Target, a bacterial phospholipid/glycerol acyltransferase domain-containing protein: MQKFLKLLLKIMGWRVMEPPVPEPKCIILGVPHTSAWDFIISLLYYNSEGHKAYVMVKDSFFRWPFGRPLRALGGIPVKQGKGANLVLQVIKEFQSREILHLAIAPEGTRKATERWKTGFHTIARAANVPVYLGYFDWKRKEIGRGEKFELTDDVQGDLKRIRQYYKDKGVVGKHPEKFTPGSDLE

Starting design, a 67-residue minibinder: SPIEEALAFAKELIAEGPKSDEKKEEKLMKFLEKYKDKLRDGSDDGLIIVVIALYAYAIVRKLRRRQ

Folding the sequences together gives this model.
């Protein structure tokens, strides 16, 4: 499987920049998330490097023909608007497993709020797991699990620092017009 | 259409039954190479082709494991 996935990523033109996160349990952010391609490439990358990752994906993406491949790669269907119950479930999952790498796209929906969701921060603090600033750049065709980020008690301050990091890194999404890391900073 | 070709190819690959694993993977990879530009550009057709290929790959591997 790893050999096949590595060849597939080569055909797709993607460079894998880093091996999997070294810790047994972690959260990996996936930024900028603007298309369905983003989580497919993320899962291909991690599995190609010999480690399973799980990704929370909107349940509408699990319709035929996408559902079974997504589940096989580590996609977990979630319903929008169930954030609090999901956060508690994920904390319990981290506590019950020895090995768990979970990818989260913090950007969320644009409806009632244009803010990043804070669930990843709550989960990481409560489960005592590291957060990595994972990225995919459609301009350079580069993907990596990124750098470890040290969370503080200041949730909004942490979000601002993380958003600034991605802005400074200059990562470009597939649909650059949909990436809004600076909307709260302006 | 590329999607219809991918579906037909996947059906034939699965229907060939338990054959050499590396030959089925090789056939699937050669099929994906045919659509290299769509996969590199990130087209909607390219995404669906990749998903179909991953689905076929997973089924072929599951059939292998039963042997």

The site was largely hydrophobic. The binder's second helix lay against target Phe4, Leu7, Ile11 and Met12, and its third helix reached target Trp37, Ile40, Leu44 and the stretch from Pro65 to Pro69. Nothing was measured: all structures and effects on binding were computed.

The first variant changed binder Leu39, which rested against target Met12, to Tyr. The predicted effect was strongly negative, and the starting sequence remained the working design. No reliable bound arrangement emerged; the larger ring may not have fitted where leucine had.

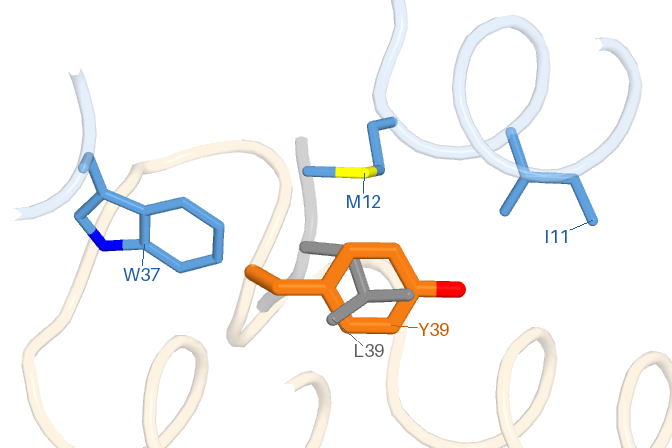
Leu39 to Tyr beside target Ile11, Met12 and Trp37, with the old side chain gray, the new one orange and target residues blue. These views use one predicted model apiece and draw its polar contacts as dashes; the discussion ignores those that don't recur across predictions.

Ser1, at the binder's N terminus and without stable target contact, was changed to Asp. The predicted effect was neutral, and Ser1 was retained. The aspartate also stayed clear of the target, although binder Val50 lost contact with target Leu8.

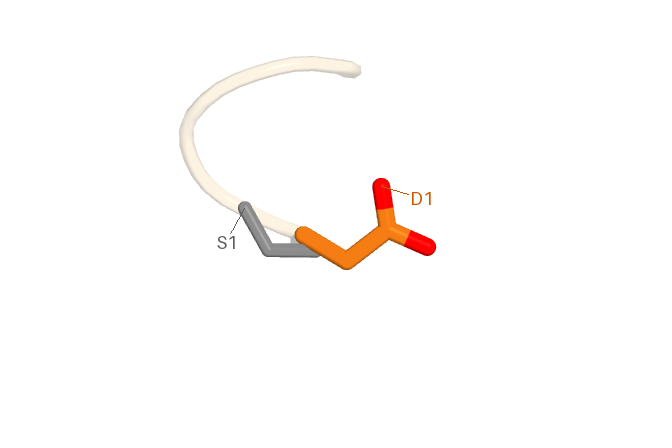
Ser1 to Asp, with no target residue near enough to show.

Binder Val50, packed between the third helix and target Leu8 and Trp37, was changed to Glu. This was expected to reduce affinity greatly and was discarded. The binder could not be placed with confidence, plausibly because burying a carboxylate among hydrophobic side chains is costly.

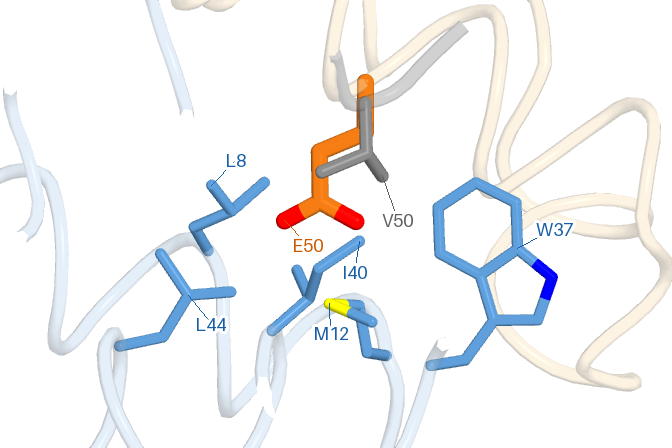
Val50 to Glu among target Leu8, Met12, Trp37, Ile40 and Leu44.

The adjacent Val51, which touched target Pro65, Phe66 and Pro69, was changed to Met. The predicted effect was positive, and this variant became the working design. Met51 kept target Phe66 and Pro69 and exchanged Pro65 for Ile40, suggesting that a longer, flexible side chain spanned this hydrophobic patch better. Binder Leu54 gained contacts with target Leu8 and Pro69, binder Tyr55 formed a hydrogen bond to target Trp64, and binder Val50 lost target Leu8.

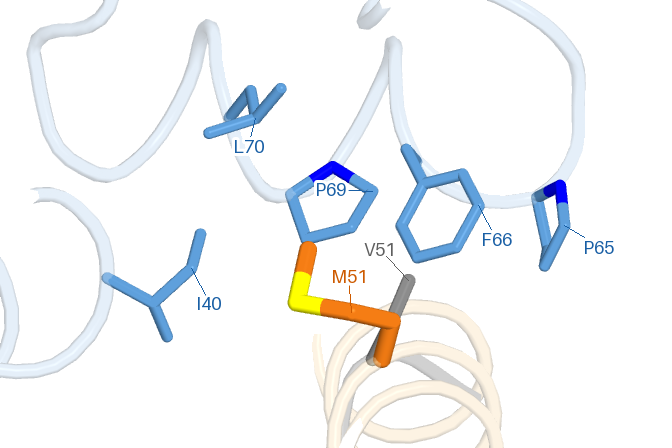
Val51 to Met near target Ile40, Pro65, Phe66 and Pro69.

Binder Leu39, still against target Met12, was next changed to Ile. Predicted affinity was essentially unchanged, so leucine stayed. Ile39 preserved the contact, suggesting that this position accepted an aliphatic residue of similar size more readily than tyrosine.

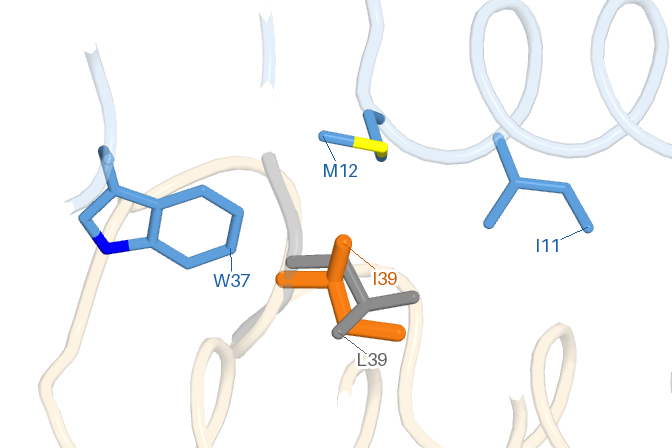
Leu39 to Ile beside target Ile11, Met12 and Trp37.

In the binder's third helix, Leu47 lay against target Trp37 and Ile40 and was changed to Ser. The predicted effect was negative, and the substitution was dropped. Ser47 reached Trp37 but not Ile40, so the small polar side chain probably left hydrophobic surface poorly covered.

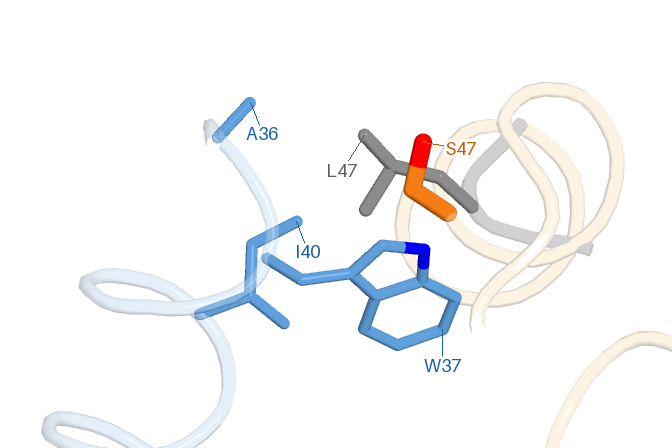
Leu47 to Ser near target Ala36, Trp37 and Ile40.

One variant combined Glu25 to Gln, Val50 to Ala and Tyr57 to Ala. Glu25 had touched target Phe4, Val50 target Trp37, and Tyr57 target Met1 and Phe4. The combination was expected to reduce affinity and was not kept. Gln25 and Ala57 retained their partners, whereas Ala50 only grazed Trp37, and binder Arg40 lost its hydrogen bond to the backbone of target Lys10. Thinner packing by the two alanines was a likely cause, although no substitution was isolated.

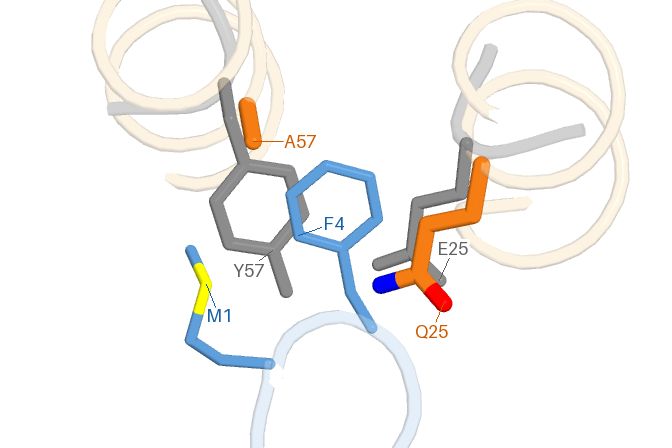
Tyr57 to Ala and Glu25 to Gln beside target Met1 and Phe4.

Pro18, in a binder loop with no persistent target contact, was changed to Gly. This was expected to enhance affinity, and Gly18 joined Met51 in the working design. Glycine did not engage the target either, so contacts did not explain the gain. A more flexible loop may have let the helices settle more favorably.

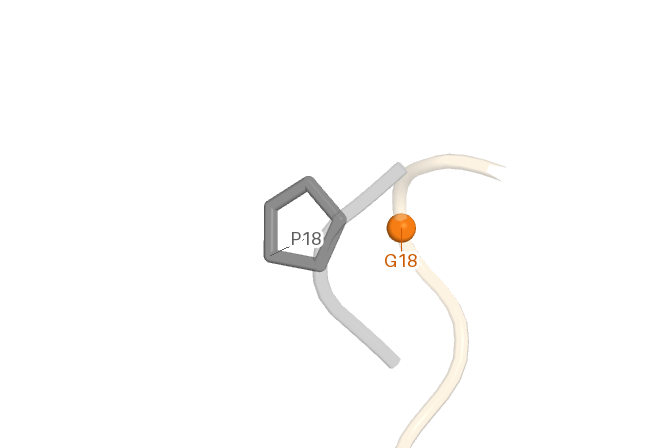
Pro18 to Gly, with no target residue in range.

Leu7 to Lys, Gly17 to Ala and Met29 to Leu were then introduced together in the binder. Its Leu7 had touched target Trp64, Gly17 had no regular partner, and Met29 lay against target Phe4, Leu7, Leu8 and Ile11. The predicted effect was positive, and all three were carried forward. Lys7 and Leu29 kept the same partners, and Ala17 remained unengaged. Binder Val50 and Ile52 gained packing with target Leu8 and Trp64, respectively, while other contacts lapsed, including the hydrogen bond from binder Tyr55 to Trp64. The interface may have repacked more snugly, but no single substitution could be credited.

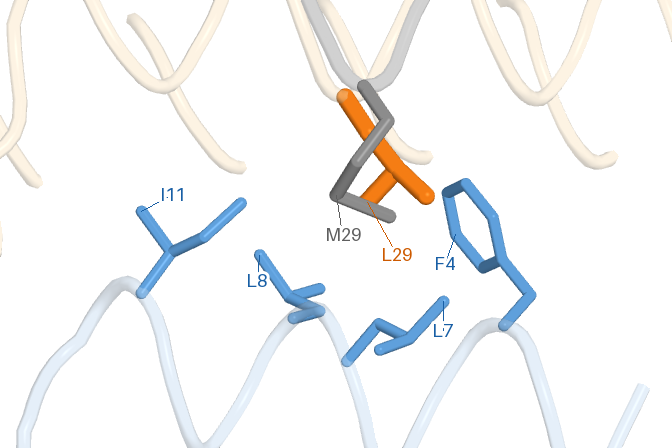
Met29 to Leu against target Phe4, Leu7, Leu8 and Ile11.

Another variant changed Tyr55 to Asn, Ala58 to Val and Arg61 to Leu along the binder's third helix. Tyr55 had covered target Trp64, Arg68 and Pro69, while Ala58 and Arg61 only brushed target Arg68 and Met1, respectively. With a negative predicted effect, the variant was set aside. Asn55 lost Trp64 but hydrogen-bonded to Arg68, Val58 packed against target Arg68 and Ala72, and Leu61 remained marginal. Binder Leu54 lost target Leu44, possibly reflecting a shift of the helix.

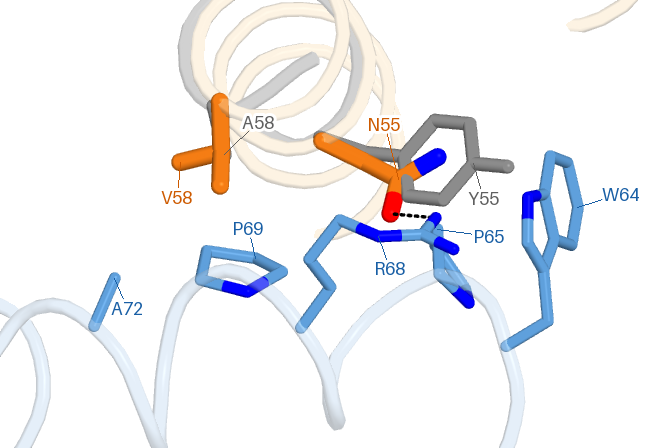
Tyr55 to Asn and Ala58 to Val near target Trp64, Arg68, Pro69 and Ala72.

Tyr55 to Asn was also made alone, removing the ring that lay on target Trp64, Arg68 and Pro69. Little change in affinity was predicted, and tyrosine was retained. Asn55 still touched Arg68 and Pro69. The ring thus appeared dispensable, and the preceding loss probably arose from Val58, Leu61 or the substitutions in combination.

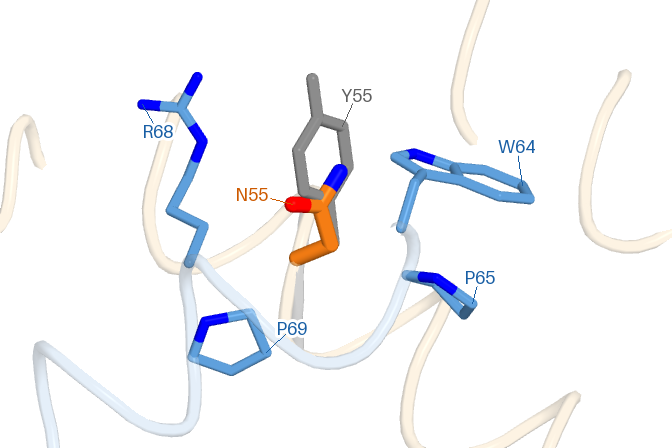
Tyr55 to Asn near target Trp64, Pro65, Arg68 and Pro69.

Binder Gly42 to Tyr was combined with Asp44 to Arg and Arg64 to Trp. The loop residue Gly42 had made a backbone hydrogen bond to target Trp37, Asp44 sat near the like-charged target Glu177, and Arg64 scarcely reached target Ala72. The set was expected to reduce affinity and was not adopted. Tyr42 kept the backbone bond and added contacts with target Met12, Trp14, Trp138, Lys141 and Lys174; Arg44 had no stable partner, and binder Trp64 grazed target Arg68. Binder Leu29 and Glu33 both lost target Ile11, so the new contacts may have come at the expense of the second helix, though the cause was not isolated.

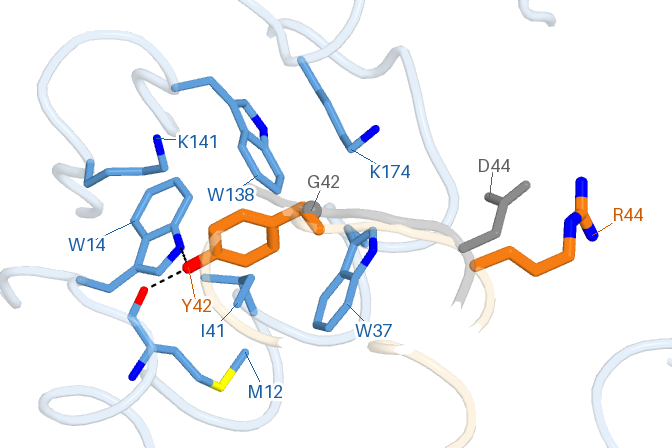
Gly42 to Tyr and Asp44 to Arg near target Met12, Trp14, Trp37, Trp138, Lys141 and Lys174.

The next variant changed Gly46 to Val, Leu54 to Met and Leu63 to Trp. Gly46 had skimmed target Trp37, and Leu54 had touched target Leu8, Leu44 and Pro69. Leu63 had rested on target Ala72, with a backbone hydrogen bond to target Arg68. A large negative effect was predicted, and none was kept. Val46 packed against Trp37, Met54 held Pro69 but traded Leu8 and Leu44 for target Phe4, and Trp63 disengaged. Lost anchoring at positions 54 and 63 or crowding at 46 could each have contributed.

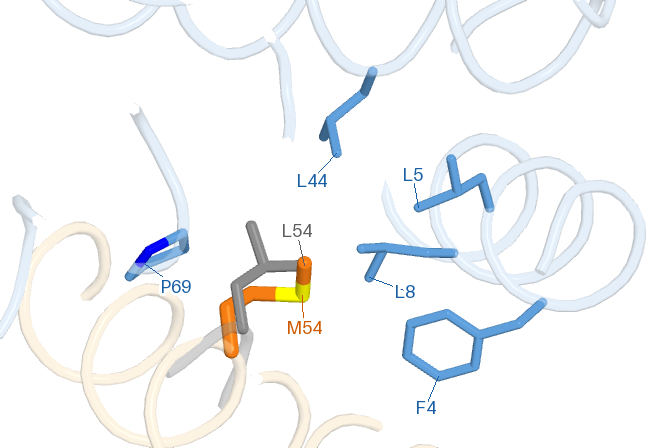
Leu54 to Met among target Phe4, Leu5, Leu8, Leu44 and Pro69.

Asp41, at the end of the binder's second helix and in slight contact with target Lys174, was changed to Glu. The predicted effect was negligible, and aspartate stayed. Glu41 only brushed target Trp138 and Lys174, consistent with a peripheral position tolerating a longer side chain of the same charge.

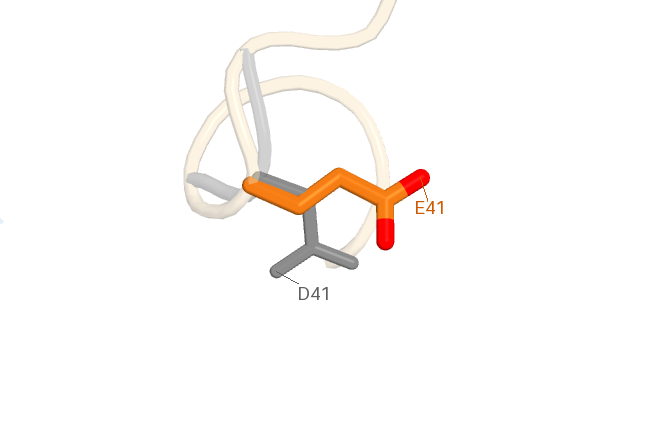
Asp41 to Glu, with no target residue close enough to be drawn.

Lys62, in the binder's C-terminal loop and lacking a lasting target contact, was changed to Glu. This was expected to reduce affinity sharply and was rejected. Glu62 had no partner either, and binder Leu54 lost target Leu8. These contacts hardly accounted for so large an effect; the charge reversal may have altered the tail's conformation or longer-range electrostatics.

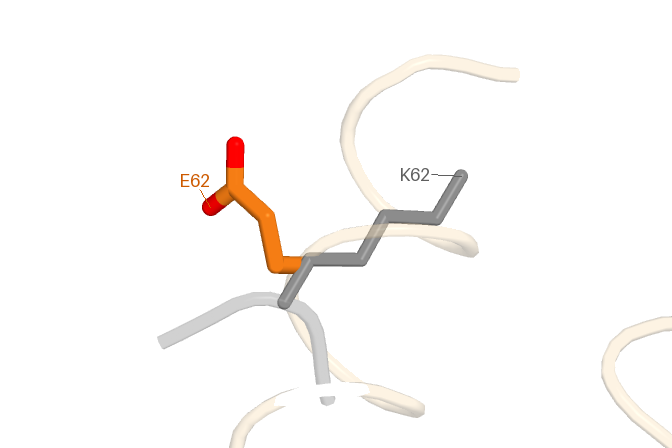
Lys62 to Glu, with no target residue near enough to appear.

Leu32 to Arg, Gly46 to Lys and Arg61 to Pro were made together. The original residues had made only light contacts: Leu32 with target Leu8 and Ile11, Gly46 with target Trp37, and Arg61 with target Met1. The predicted effect was strongly negative, leaving the working design unchanged. No dependable complex was obtained. Long charged side chains facing hydrophobic surface, or proline distorting the end of the helix, were plausible but inseparable causes.

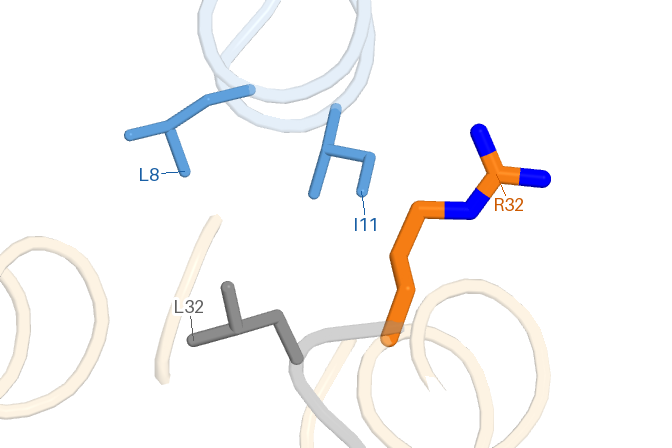
Leu32 to Arg beside target Leu8 and Ile11.

The best design overall carried Leu7 to Lys, Gly17 to Ala, Pro18 to Gly, Met29 to Leu and Val51 to Met. Together these were expected to enhance affinity greatly over the start, and the interface was modelled with confidence.

Final design: SPIEEAKAFAKELIAEAGKSDEKKEEKLLKFLEKYKDKLRDGSDDGLIIVMIALYAYAIVRKLRRRQ

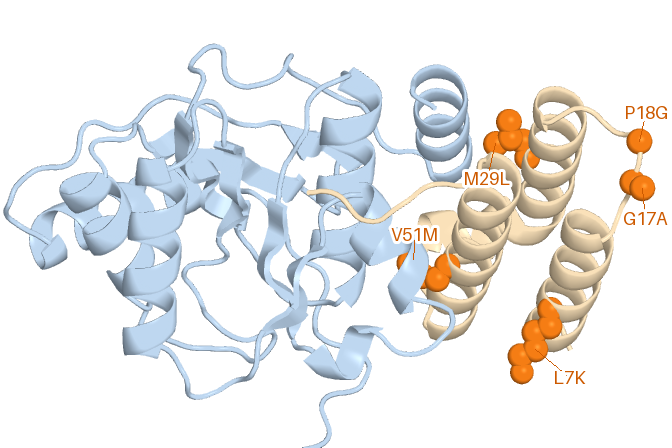
The final complex, with the target pale blue, the binder pale orange and side chains that differ from the start as orange spheres.

The predictions favored a hydrophobic binder face with well-matched side chains: Leu29 against target Phe4, Leu7, Leu8 and Ile11, Leu or Ile at 39 against target Met12, and Leu47 and Val50 against target Trp37. Met was preferred to Val at 51, bridging target Ile40, Phe66 and Pro69, beside binder Leu54 on target Leu8, Leu44 and Pro69. Position 55 accepted Tyr or Asn. Modelled hydrogen bonds came from binder Arg40, the backbone of Gly42 and Ser43, and the tail residues Leu63, Arg66 and Gln67, although none was tested alone. Away from direct contact, the predictions favored Gly over Pro at 18 and Lys over Glu at 62. They disfavored Tyr at 39, a small polar residue at 47 and an acid at 50. Less certainly, because the evidence came from combined substitutions, they also disfavored trimming positions 50 and 57 to alanine and adding bulk or charge at 32, 42 and 46.